The target is the ethanolamine utilization protein EutQ: MTGVTVTKPSYSAAEDRDFGPAKIEHRTAGTALSKLGTYFMVFQEDFYSDPWQLQYEESIFVIKGQLRIREGDKVTVGDPGDLVVLPKGVIVEYGGDIGTEVVLSITPVNWRDEI

The starting antibody Fv, numbered sequentially along each chain: VH: DVQLQESGPSLVKPSQTLSLTCSVTGDSMRILFLSWIRKFPGNRLEYMGYVLINGTPKYNPSLKSRISITRDTSKNQYYLDLNSVTTEDTATYYCANRPGSYWGQGTLVTVSA VL: DIVLTQSPATLSVTPGNSVSLSCRASQSVGAELHWYQQKSHESPRLLIKYASRRMSGIPSRFRGRGRGTRFRLSINSVETEDFGMYFCQQSLEFPYTFGGGTKLEIK

The two are predicted to dock like this:
Amino acid sequence: MTGVTVTKPSYSAAEDRDFGPAKIEHRTAGTALSKLGTYFMVFQEDFYSDPWQLQYEESIFVIKGQLRIREGDKVTVGDPGDLVVLPKGVIVEYGGDIGTEVVLSITPVNWRDEI
Amino acid sequence: DVQLQESGPSLVKPSQTLSLTCSVTGDSMRILFLSWIRKFPGNRLEYMGYVLINGTPKYNPSLKSRISITRDTSKNQYYLDLNSVTTEDTATYYCANRPGSYWGQGTLVTVSA
Amino acid sequence: DIVLTQSPATLSVTPGNSVSLSCRASQSVGAELHWYQQKSHESPRLLIKYASRRMSGIPSRFRGRGRGTRFRLSINSVETEDFGMYFCQQSLEFPYTFGGGTKLEIK
């Protein structure tokens, strides 16, 4: 585990990397990072994910398109350049225009081990 | 697998409070958003409101002064209270999740003197 | 409130034939339109969410289309188990609303 590394997009069609309307890639998988997980998402369909309660803290940077985060009936919009922040415990659905690209980071990335 | 089941009285007198329980069995962590929906005689469906598992509710404005939706996470139960009922509240009451993949069986509540 | 108008009110069909059910919204709901089936003495069953996304376990003969204000549910080669009520529901604007339903019955 040495130094600075680079990971490259792969977006494998054979993985369970679909997340509701989006394809998602864990871009820090297999790296030396133990706490921070970073994912890239591209929205491929025009619907919302099922409700999810965050087990971690999350930030989402909007690269292009429009991100929509729905909490109950309230929608928070993220445009390119925006940073959308999601505290642990919020119950949200993820949506966005087809072609929307975001990068999101969570902590802790090993949240499944702690629940 | 998740199952929802409504329970409560089948007959309520006018002016009383209608109180129903939605019990969740199985993988209850799949239920984060619980709705109450009723079906009137004549096949009209009305969305009454919801509650998120964190306790945040939202109510149909047509019912706002009369309705309360709550939950008890330790019992895996959700509750509907509808105050000051009239015969117009006679309906089959359902609980359901979002996006609507799980529904209870429904319970007919008749409001009659 | 967004009003959903379903047509026809009743649709009689011989099994094996195909049908199309209509739902029109009083204002755009984007893709936030869902289709339910309800048979006698049963709970509603979600067939299609978000206009075109068939739920797991729903036969491929059920197909949803539309966006904005006009939506259709198609059933290719209707089977006897398909008879019952069909409702559309919007989830864009609270309070969420249902259409008045289409009854699919044997001819």

All structures and binding effects here are predicted by computation, not measured in a laboratory.

## Design 1

What do heavy-chain L52V, I53V and R98G do to the starting design, our initial reference?

Result: The design ranks far worse, with no reliable placement on the target. In the reference, heavy-chain L52 and I53 lie against target I91, while R98 forms a salt bridge with target E93. Shorter side chains could give up both interactions, but their effects cannot be separated.

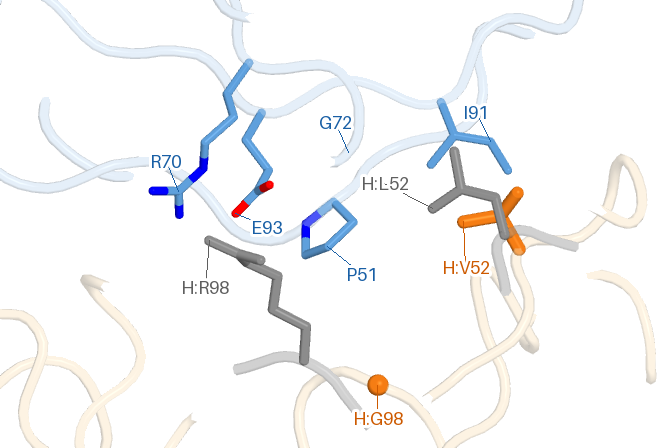
Heavy-chain R98G and L52V with target P51, R70, I91 and E93, showing old side chains in gray, new in orange and target residues in blue. Each close-up shows one of several predicted models, with close polar atoms joined by dashes; some don't hold up in repeat predictions, and the text doesn't count them.

## Design 2

How do heavy-chain M29G and P99N fare?

Result: They come out far behind in the prediction, leaving the binding arrangement uncertain. Heavy-chain P99 in CDR-H3 rests against target D50, whereas M29 has no consistent contact. Both substitutions may loosen their loops.

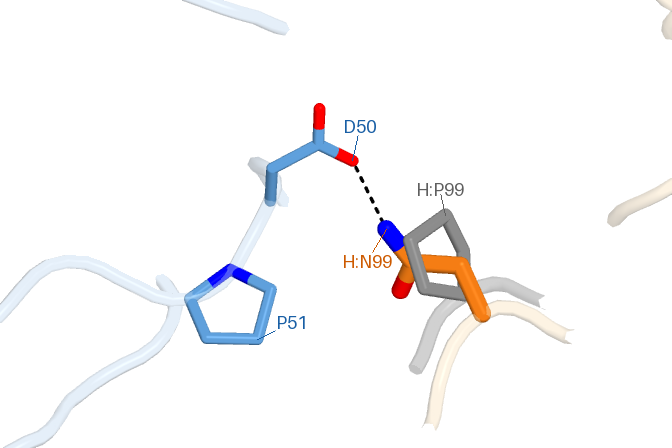
Heavy-chain P99N with target D50 and P51.

## Design 3

What follows from heavy-chain I53P with light-chain Y96D?

Result: The modelled interaction gets much weaker, and no dependable complex emerges. Proline may distort CDR-H2 where it meets target I91. Light-chain Y96 only grazes target G72 and D73, but aspartate there could repel D73.

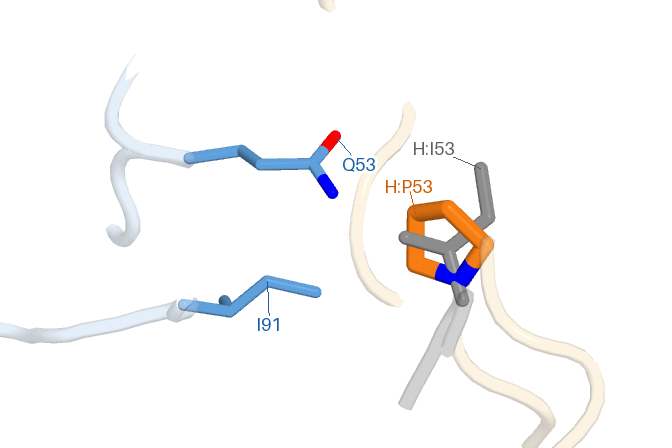
Heavy-chain I53P with target Q53 and I91.

## Design 4

Suppose heavy-chain F33R is paired with light-chain F94D?

Result: The ranking falls sharply, and the antibody's position is unresolved. The heavy-chain substitution removes a ring lying against target P51 and G72. The light-chain one replaces a ring beside target D73 with a potentially repulsive negative charge.

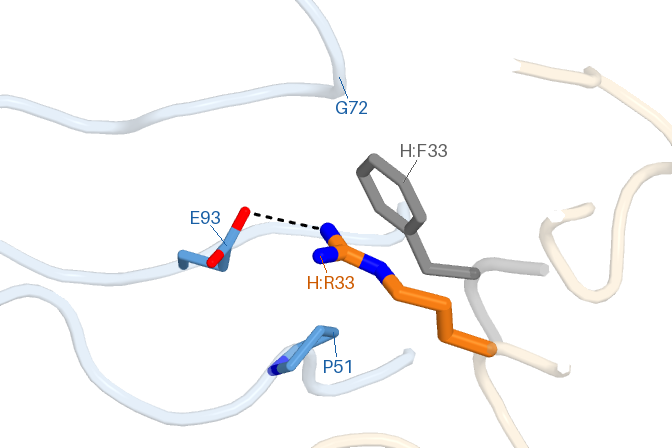
Heavy-chain F33R with target P51, G72 and E93.

## Design 5

What is the effect of light-chain R53Y and Y96E?

Result: This pair ranks far worse and yields no trustworthy complex. Light-chain R53 touches target F47 and pairs with target E45, a salt bridge that tyrosine cannot make. Glutamate again brings acid near target D73, a possible second penalty.

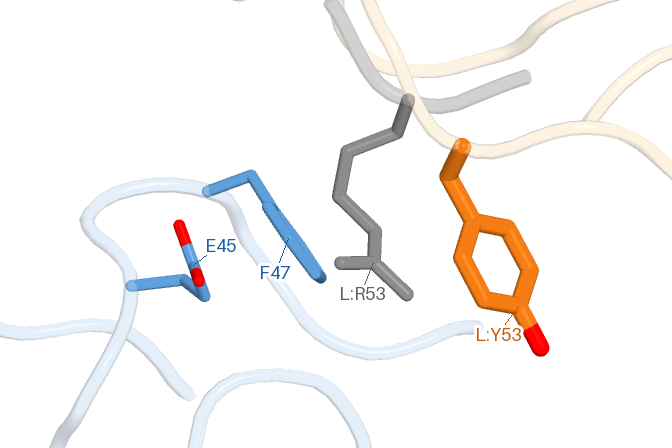
Light-chain R53Y with target E45 and F47.

## Design 6

Where do heavy-chain I53L and P99G leave the design?

Result: It lands far behind in the prediction, without a settled binding arrangement. Leucine keeps hydrophobic character near target I91 but changes the branching, while glycine removes the ring beside target D50. Lost CDR-H3 rigidity would fit both this result and design 2, though neither isolates it.

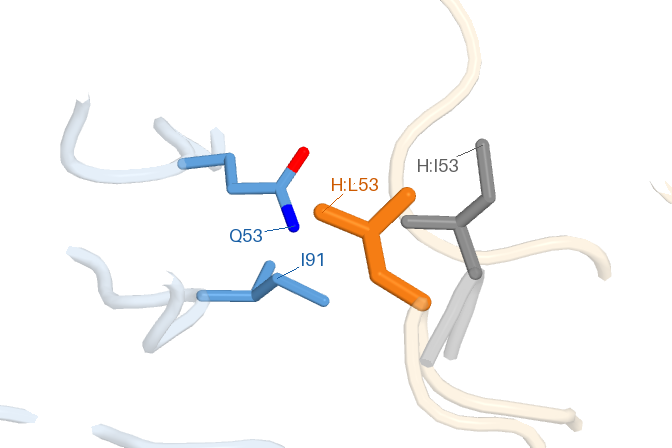
Heavy-chain I53L, laid onto the earlier design's pose, with target Q53 and I91.

## Design 7

What happens with heavy-chain L32F and Y50L plus light-chain F94L?

Result: The modelled interaction becomes far weaker, and its geometry is uncertain. Phenylalanine may crowd the spot where heavy-chain L32 meets target P51, W52 and Q53. The new leucines remove rings near target D73, including the heavy-chain Y50 hydroxyl that hydrogen-bonds to it.

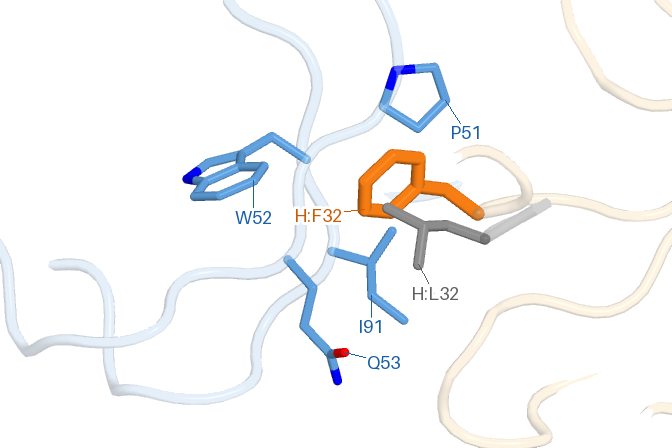
Heavy-chain L32F, laid onto the earlier design's pose, with target P51, W52, Q53 and I91.

## Design 8

How do heavy-chain F33Y and light-chain G30R compare with the reference?

Result: They come out ahead in the prediction, and this design becomes the reference. Heavy-chain Y33 keeps the ring against target P51 and G72, reaches I91 and adds a hydrogen bond to the G72 backbone. Light-chain R30 forms salt bridges with target D46 and D97 where glycine had no lasting contact, although it also approaches the like-charged R68. Either gain may outweigh heavy-chain I53 and N54 leaving target I91.

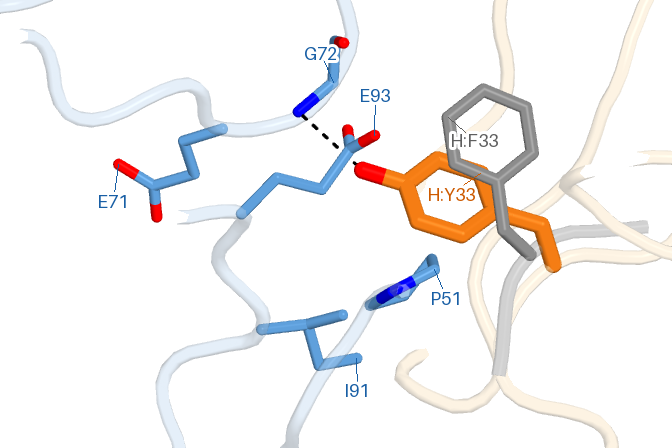
Heavy-chain F33Y with target P51, G72 and I91.

## Design 9

What do heavy-chain R98H and light-chain Y50E change?

Result: The design ranks far worse. Heavy-chain H98 only brushes target P51, losing arginine's bonds to E93 and the G72 backbone. Light-chain E50 keeps contact with target F47 but loses Y48 and the hydrogen bond to R70, and its charge sits near target D50. Lost bonds and repulsion probably both contribute.

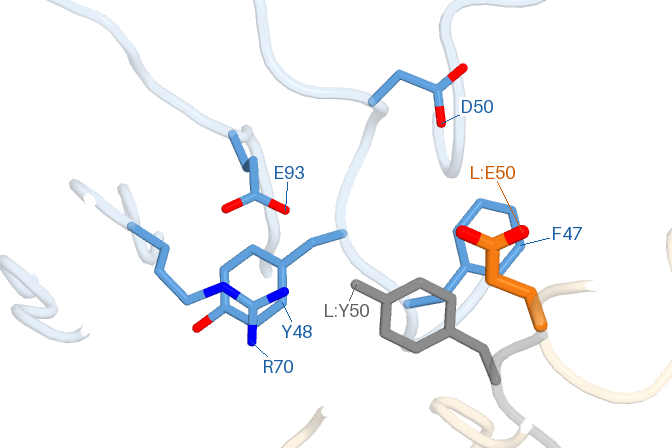
Light-chain Y50E with target F47, Y48, D50 and R70.

## Design 10

What comes of heavy-chain K58S with light-chain A31S and F94S?

Result: The modelled interaction gets stronger, so all three are carried into the new reference. Heavy-chain S58 trades lysine's salt bridge with target D73 for a hydrogen bond, and light-chain S94 largely withdraws from that residue. Heavy-chain Y50 now lies against D73 and light-chain Y96 hydrogen-bonds to it, suggesting that the smaller neighbours make room. Light-chain S31 also gains a hydrogen bond to the target D46 backbone, so the credit cannot be assigned.

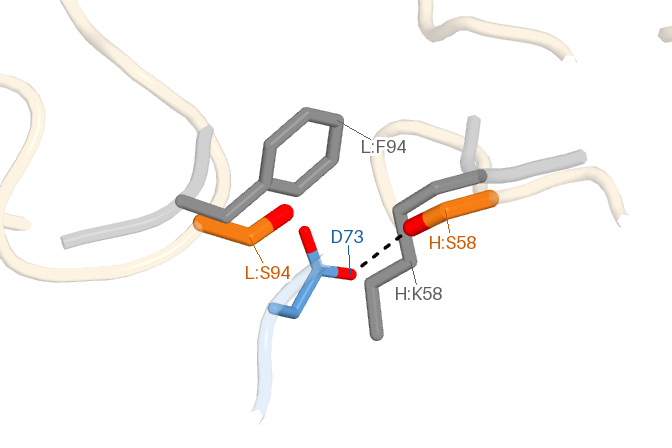
Heavy-chain K58S and light-chain F94S with target D73.

## Design 11

How does heavy-chain Y33W perform alongside light-chain E32S and Y96R?

Result: The combination falls far behind in the prediction. Heavy-chain W33 loses target I91 and the G72 backbone bond. Light-chain S32 gives up glutamate's contact with target Y48 and salt bridge with R70. Light-chain R96 pairs with target D73 but also nears R70, and the new salt bridge apparently cannot offset these costs.

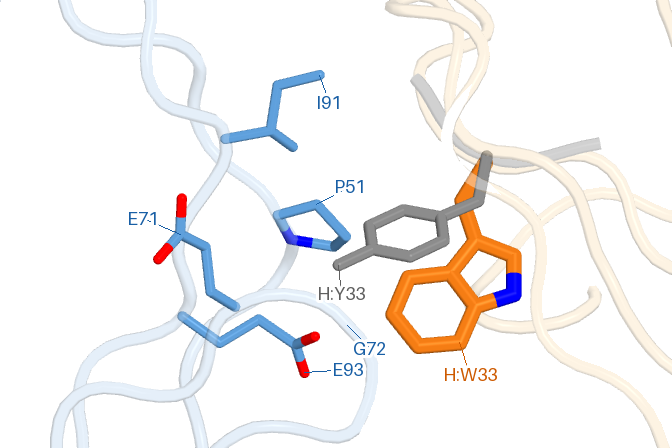
Heavy-chain Y33W with target P51, G72 and I91.

## Design 12

What about light-chain K49H and Y96K?

Result: The ranking is essentially unchanged, and the reference stays. The light-chain framework salt bridge to target D50 disappears, as does the CDR-L3 hydrogen bond to target D73, and neither new residue makes a stable contact. These bonds may be dispensable, or a new contact between heavy-chain P99 and target P51 may compensate.

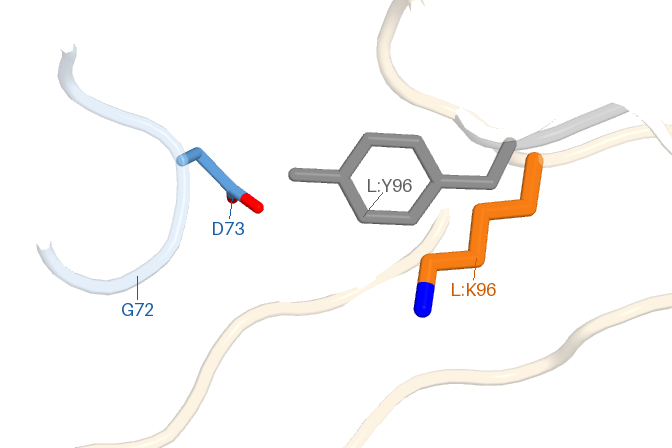
Light-chain Y96K with target G72 and D73.

## Design 13

What do heavy-chain L52T and P57T do together?

Result: The design ranks better and takes over as the reference. Heavy-chain T52 still meets target I91, while position 57 has no regular contact before or after. The gains appear nearby: heavy-chain I53 reaches target Q53, and heavy-chain N54 hydrogen-bonds to Q53 and the G89 backbone. The substitutions may let CDR-H2 settle differently.

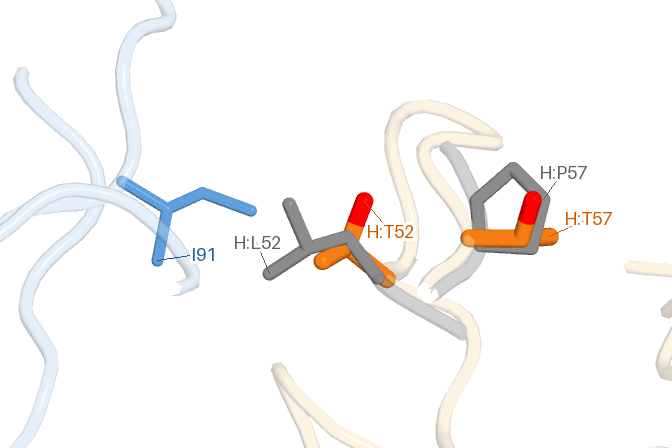
Heavy-chain L52T and P57T with target I91.

## Design 14

How does the reference respond to heavy-chain N54L and light-chain Y50I?

Result: The modelled interaction gets weaker. Heavy-chain L54 stays against target I91 but cannot make asparagine's hydrogen bonds to Q53 and G89. Light-chain I50 retains target F47 but loses Y48 and the bond to R70. Hydrophobic contact alone seems an incomplete replacement.

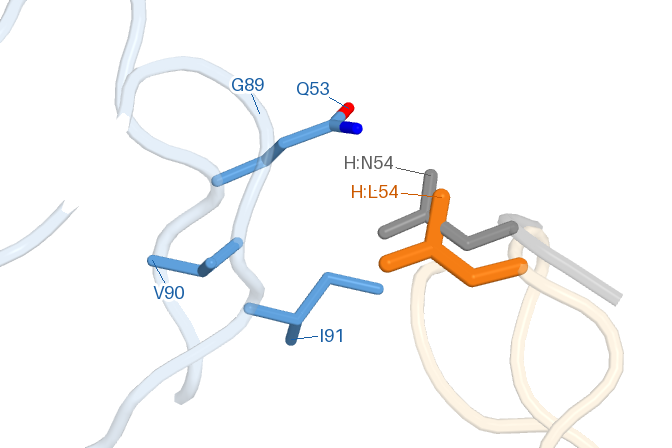
Heavy-chain N54L with target Q53, G89 and I91.

## Design 15

What is the outcome of heavy-chain Y33F, N54L and R98V?

Result: They rank far worse. Heavy-chain F33 keeps its packing but loses the target G72 backbone bond, and L54 again drops the bonds to target Q53 and G89. Heavy-chain V98 disengages, forfeiting contact with target P51, a hydrogen bond to G72 and salt bridges to D73 and E93. That loss may matter most, though it is never tested alone.

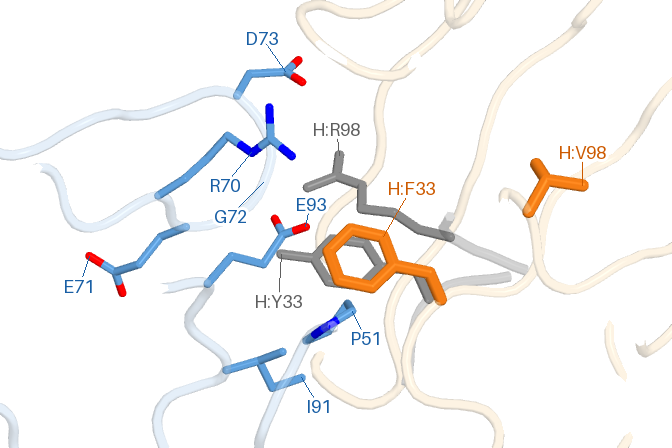
Heavy-chain Y33F and R98V with target P51, G72, D73 and E93.

## What the predictions favor

Design 13 is best overall and ranks far better than the start, with a confidently modelled interface. It carries heavy-chain F33Y, L52T, P57T and K58S, and light-chain G30R, A31S and F94S.

Its sequence is: VH: DVQLQESGPSLVKPSQTLSLTCSVTGDSMRILYLSWIRKFPGNRLEYMGYVTINGTTSYNPSLKSRISITRDTSKNQYYLDLNSVTTEDTATYYCANRPGSYWGQGTLVTVSA VL: DIVLTQSPATLSVTPGNSVSLSCRASQSVRSELHWYQQKSHESPRLLIKYASRRMSGIPSRFRGRGRGTRFRLSINSVETEDFGMYFCQQSLESPYTFGGGTKLEIK

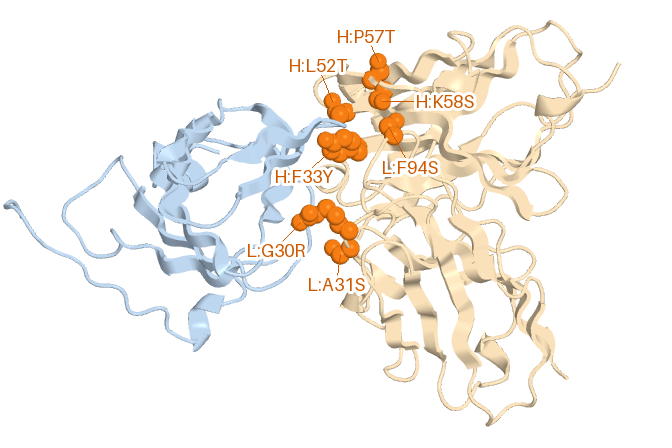
The final complex, with the target pale blue, the binder pale orange and side chains that differ from the start as orange spheres.

Substitutions always come in groups, so each positional preference is an inference. On the heavy chain, the predictions favor hydrophobic contact with target P51 and I91, combined with hydrogen bonding: leucine at 32, tyrosine at 33 for the target G72 backbone, and asparagine at 54 for target Q53 and G89, with threonines at 52 and 57. Heavy-chain R98 supplies a long, positive side chain for target D73 and E93, with P99 kept beside it. Target D73 is well served by hydroxyl groups from heavy-chain Y50 and S58.

On the light chain, they favor tyrosine at 50 against target F47, Y48 and R70, and glutamate at 32 opposite R70. Arginine at 30 and serine at 31 suit the region around target D97 and D46, and a small serine is accommodated at 94.

The predictions argue against acidic residues at light-chain 50, 94 or 96, near target D50 or D73, and against replacing heavy-chain R98 or P99. They also discourage trading hydrogen-bonding side chains for purely hydrophobic ones.